# Shaping a Minibinder Against a Bacterial Alpha/Beta Hydrolase

The target is an alpha/beta hydrolase from a Xanthomonadales bacterium, possibly a single domain of it: MGHIILSHGLESGPNATKISRLAAIAETLGWRTRRPDYSDLPDPQARLQRLQELAQATPTERLLLVGSSIGACISARVSLQVPVKGLFLLAPPIIMPDQPTLDLRAPQVQLVHGWKDELIPAEELLGYASLQAWPTLMLDDDHRLGASIDAISLCFRHFLSVAAKL

The starting design is a minibinder of 78 residues: SARERVRERLEQVKELVRDRVDDDELEDPEGIAFGSPNPPEPRKMKLIYRDSDGELRLVVVDGDDVEVYSEEELDELQ

The site centres on a target strand running from T136 to L139, which pairs with the binder's first strand. On one side, the binder's first helix meets target W115, E123 and L126. On the other, its sheet and third helix cover a target helix bearing L154, R157 and H158.

All structures and outcomes here are computed, and none is confirmed by experiment. Each round makes one or more replacements in the parent sequence, the best design up to that point.

## The first helix and the strand edge

Round 1 makes three replacements in the binder: A to N at position 2, I to F at position 32 and P to L at position 37. Together they increase its predicted affinity for the target.

In the first helix, N2 keeps alanine's contacts and adds hydrogen bonds to the side chain and backbone of target E123. F32 preserves the backbone pairing with target M138. In the loop, L37 gains a backbone hydrogen bond to target S130, plausibly because leucine has the amide hydrogen that proline lacks. Binder F34 also extends the pairing to target T136, while binder R5 loses its salt bridge to target E123. No replacement can take sole credit, and all three enter the parent sequence.

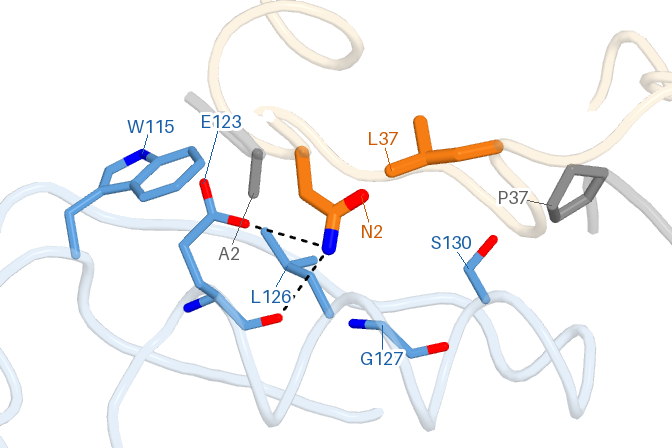
A to N at position 2 and P to L at position 37, with old side chains in gray, new ones in orange, and target W115, E123, L126 and S130 in blue. Only one of the repeated predictions is pictured each time, with dashes for its possible hydrogen bonds; the text counts only contacts that most of the models share.

## The face over the target helix

Round 2 changes L to S at position 58, in the binder's third strand. Predicted affinity falls sharply relative to the parent sequence. Leucine lies against target L154 and H158. Serine still touches the first and hydrogen bonds to the second, but this polar contact appears to be a poor substitute for leucine's nonpolar bulk.

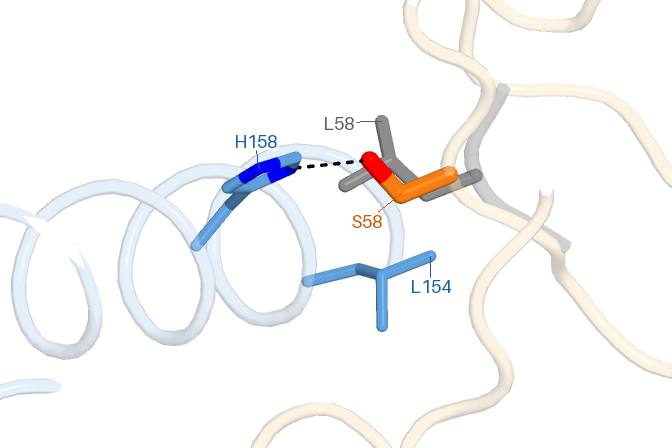
L to S at position 58, beside target L154 and H158.

Round 3 changes E to Q at position 71, in the third helix. In modelled affinity, the variant comes out about even with the parent sequence and is not kept. Glutamine gives up the salt bridge to target R157 but still rests against that residue, which suggests that this charge pair contributes little.

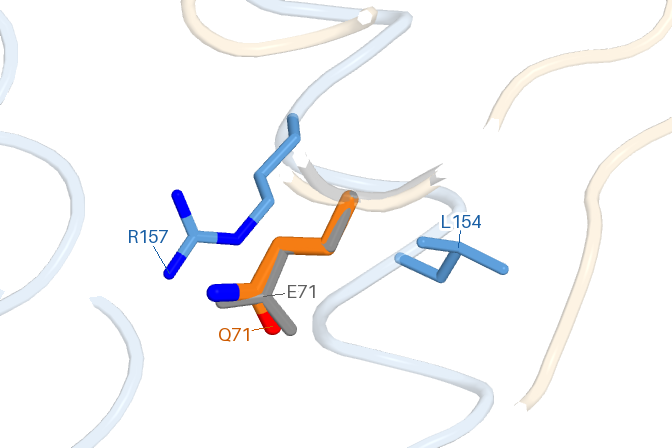
E to Q at position 71, with target L154 and R157.

Round 4 changes L to R at position 74, one helical turn further on. One would expect this variant to bind far more weakly than the parent sequence. Leucine nestles among target L154, R157 and H158, whereas arginine keeps only the contact with R157 and brings a positive charge close to it. Lost packing and repulsion probably both contribute, and new contacts from binder Y69 do not compensate.

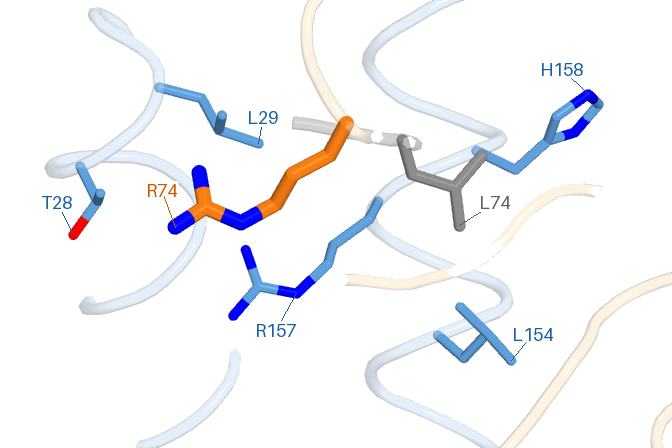
L to R at position 74, among target L29, L154, R157 and H158.

## The paired strand and its surroundings

Round 5 combines S to D at position 1, F to N at position 32 and S to I at position 36. The prediction classes the set as strongly affinity-reducing. At the binder's N terminus, D1 places a negative charge near target E123. Binder N32 loses the backbone pairing with target M138, and in the loop, I36 loses serine's hydrogen bond to the backbone of target S130. The binder also shifts on the target. Any of these changes could matter, and their effects cannot be separated.

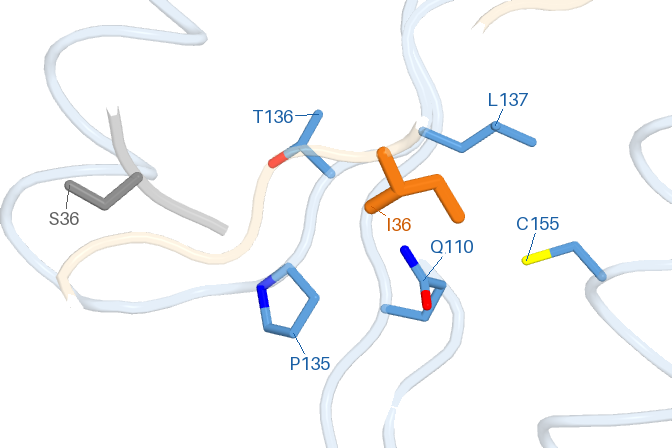
S to I at position 36 near target P135, T136 and L137, with the old binder superimposed on the new pose.

Round 6 changes A to P at position 33, in the first strand. Compared with the parent sequence, this binder shows a large loss of predicted affinity. Alanine sits against target L137, but proline finds no lasting contact. The binder moves, and its N2 loses hydrogen bonds to target E123. Proline's ring restricts the backbone, so a likely cause is distortion of the strand that pairs with the target.

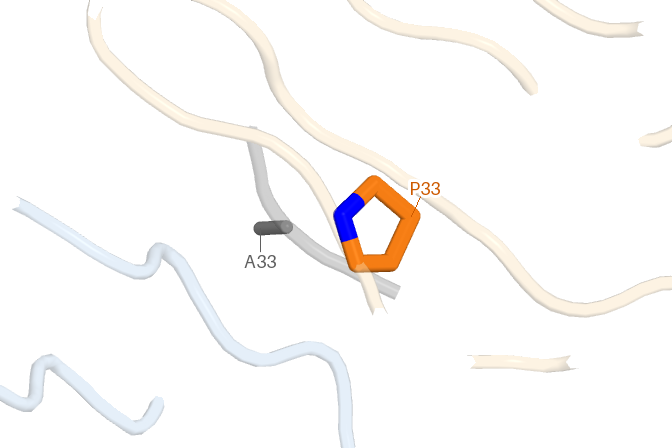
A to P at position 33, with the old binder superimposed on the new pose and no target residue near enough to draw.

## The flanks of the paired strand

Round 7 changes L to W at position 74. The replacement greatly decreases the binder's computed affinity. Tryptophan touches target L154 and H158 but loses R157, and binder E71, D75 and L77 each lose a packing contact. The large ring probably keeps the third helix from seating properly. Taken with the arginine variant, this suggests that the position needs leucine's size and shape as well as its nonpolar character.

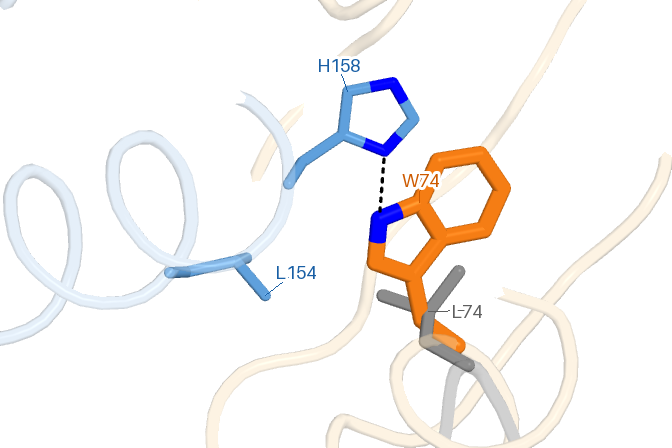
L to W at position 74 beside target L154 and H158, with the old binder superimposed on the new pose.

Round 8 changes L to Y at position 58. Predicted affinity falls relative to the parent sequence, though less steeply than with serine. Tyrosine keeps the contacts with target L154 and H158 and also reaches C155, but binder K46 loses its hydrogen bond to target H158. The ring may crowd its neighbours, so touching more of the target need not mean fitting it better.

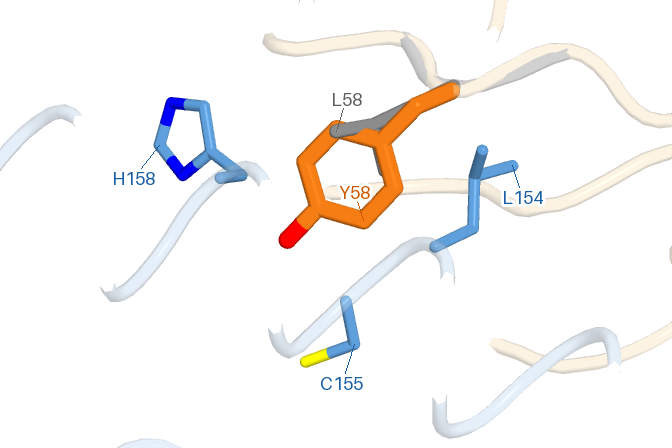
L to Y at position 58, with target L154, C155 and H158.

Round 9 combines R to H at position 3, L to N at position 56 and D to Y at position 75. The variant's modelled affinity comes out far behind that of the parent sequence. H3 retains arginine's contacts with target W115 and E123. In the third strand, N56 only grazes target D150, against which leucine rests. Y75 touches target T28 and L29 but forfeits the salt bridge to R157, and binder Q78 loses its hydrogen bonds to the target backbone. The contacts point toward positions 56 and 75 without isolating either.

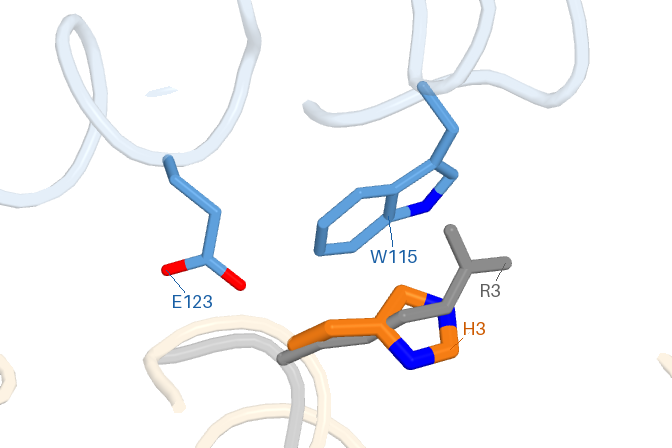
R to H at position 3, beside target W115 and E123.

Round 10 changes E to I at position 71. One would expect the variant to bind about as tightly as the parent sequence, which stays in place. Isoleucine trades the salt bridge for contact with target L154 while still touching R157. As with glutamine, the negative charge appears dispensable here.

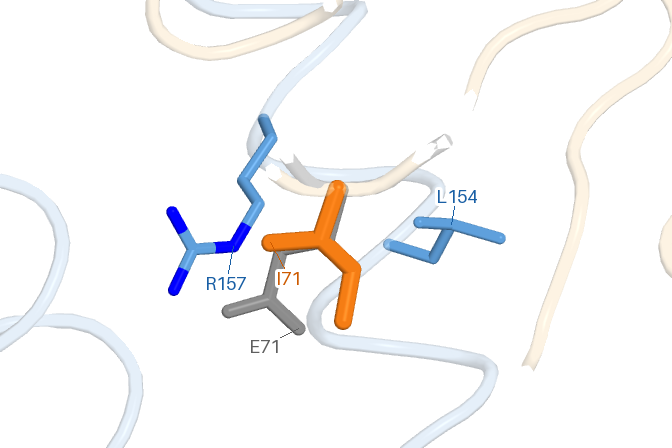
E to I at position 71, with target L154 and R157.

## Side chains along the first strand

Round 11 changes A to Q at position 33. The prediction classes this replacement as roughly affinity-neutral, and it is not kept. Glutamine extends alanine's contact with target L137 to P135 and T136, while binder F34 loses its packing against target M138. The gain and loss may offset each other.

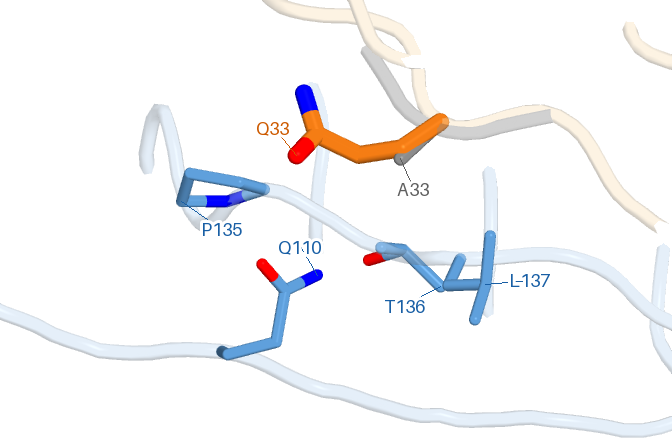
A to Q at position 33, near target Q110, P135, T136 and L137.

Round 12 changes A to S at position 33. Compared with the parent sequence, this binder shows a gain in predicted affinity. Serine stays against target L137 and adds a hydrogen bond to target Q110. Its hydroxyl seems to reach a polar partner with too little added bulk to disturb the paired strands. S33 joins the parent sequence.

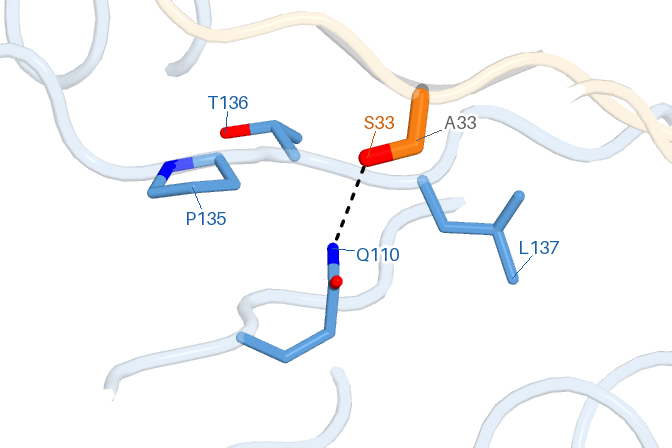
A to S at position 33, near target Q110, P135, T136 and L137.

Round 13 changes E to V at position 30. The replacement does not appreciably alter computed affinity and is not carried forward. Both side chains only brush target M138, L139 and D140, with valine also skimming A151. The position is probably too peripheral for this change to matter.

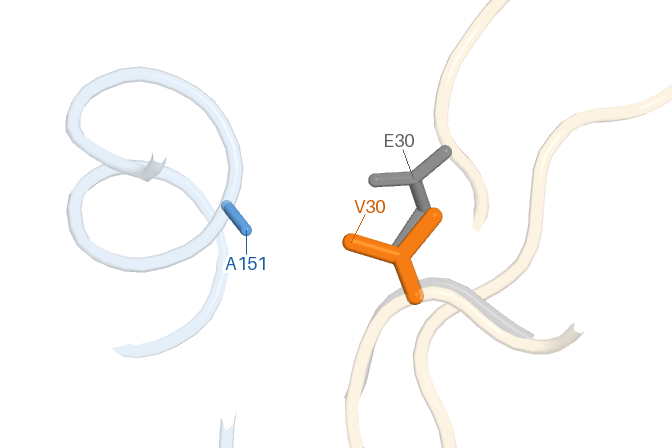
E to V at position 30, near target A151.

## The end of the third helix

Round 14 changes D to R at position 75. Predicted affinity falls far below that of the parent sequence. Aspartate lies against target L29 and forms a salt bridge with R157. The variant cannot be placed reliably on the target, so its contacts are unknown. Repulsion between the two arginines is a reasonable inference, and the tyrosine of round 9 also removes this salt bridge.

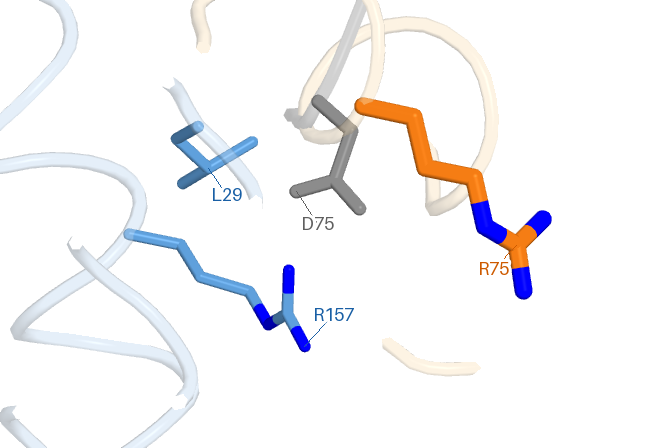
D to R at position 75 near target L29 and R157, with the variant superimposed on the earlier design's pose.

## The first strand and its loop

Round 15 changes S to W at position 33. Set against the parent sequence, the variant's modelled affinity comes out far behind. Tryptophan spreads over target P135, T136 and L137, as glutamine does. However, the hydrogen bond to target Q110 disappears, along with the backbone bond between binder F34 and target T136. The rigid ring may pry the strands apart where flexible glutamine can adapt.

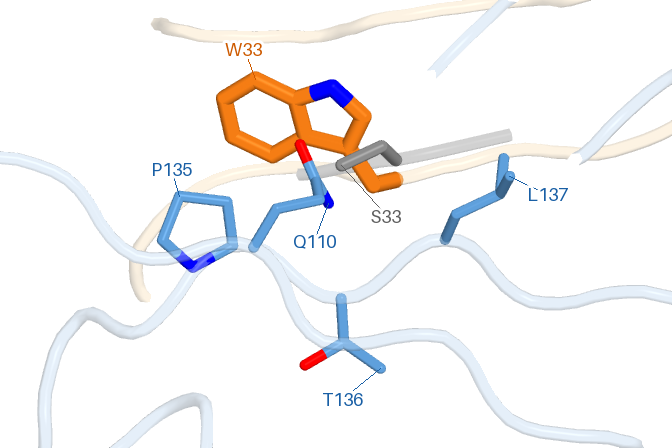
S to W at position 33, near target Q110, P135, T136 and L137.

Round 16 combines F to I at position 32, S to A at position 33 and L to P at position 37, restoring the starting residues there. One would expect much weaker binding than with the parent sequence. The backbone pairing with target M138 survives, but the hydrogen bonds from position 33 to target Q110 and from position 37 to target S130 are lost. Only the serine has been tested on its own, so the separate contributions of F32 and L37 remain unresolved.

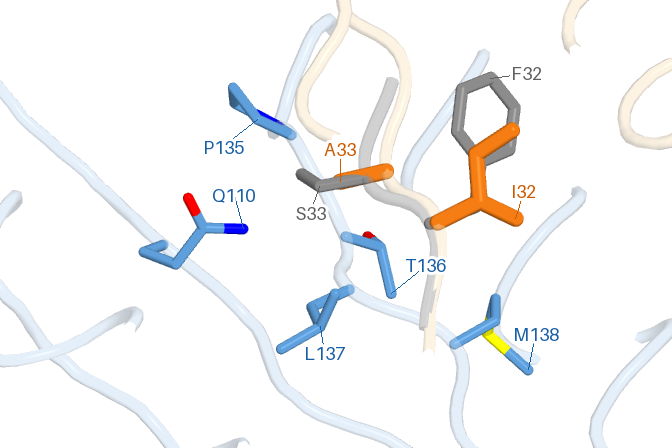
S to A at position 33 and F to I at position 32, with target Q110, T136, L137 and M138.

## The whole interface

The best design overall carries N2, F32 and L37 from round 1 and S33 from round 12, and its interface is predicted with confidence.

Its sequence is: SNRERVRERLEQVKELVRDRVDDDELEDPEGFSFGSLNPPEPRKMKLIYRDSDGELRLVVVDGDDVEVYSEEELDELQ

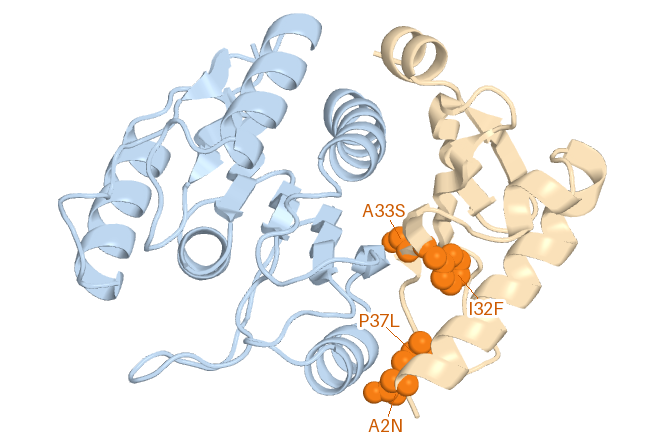
The whole final complex, with the target in pale blue, the binder in pale orange and the side chains that differ from the start as orange spheres.

The predictions favor a binder whose backbone at positions 32 and 34 pairs with target M138 and T136. Between them, position 33 does best with a small polar serine that reaches target Q110. Alanine and glutamine are tolerated there, while proline and tryptophan are best avoided. Binder N2, F32 and L37 are favored as a group, with N2 hydrogen bonding to target E123 and the backbone of L37 to target S130.

Over target L154 and H158, the predictions favor medium-sized nonpolar side chains at binder positions 58 and 74, where leucine outperforms each small, charged or aromatic alternative tried. They also favor aspartate at position 75, opposite target R157, and disfavor arginine at either 74 or 75. Binder positions 30 and 71 accept the replacements tested with little predicted effect, even though E71 forms a salt bridge with the same target arginine as D75.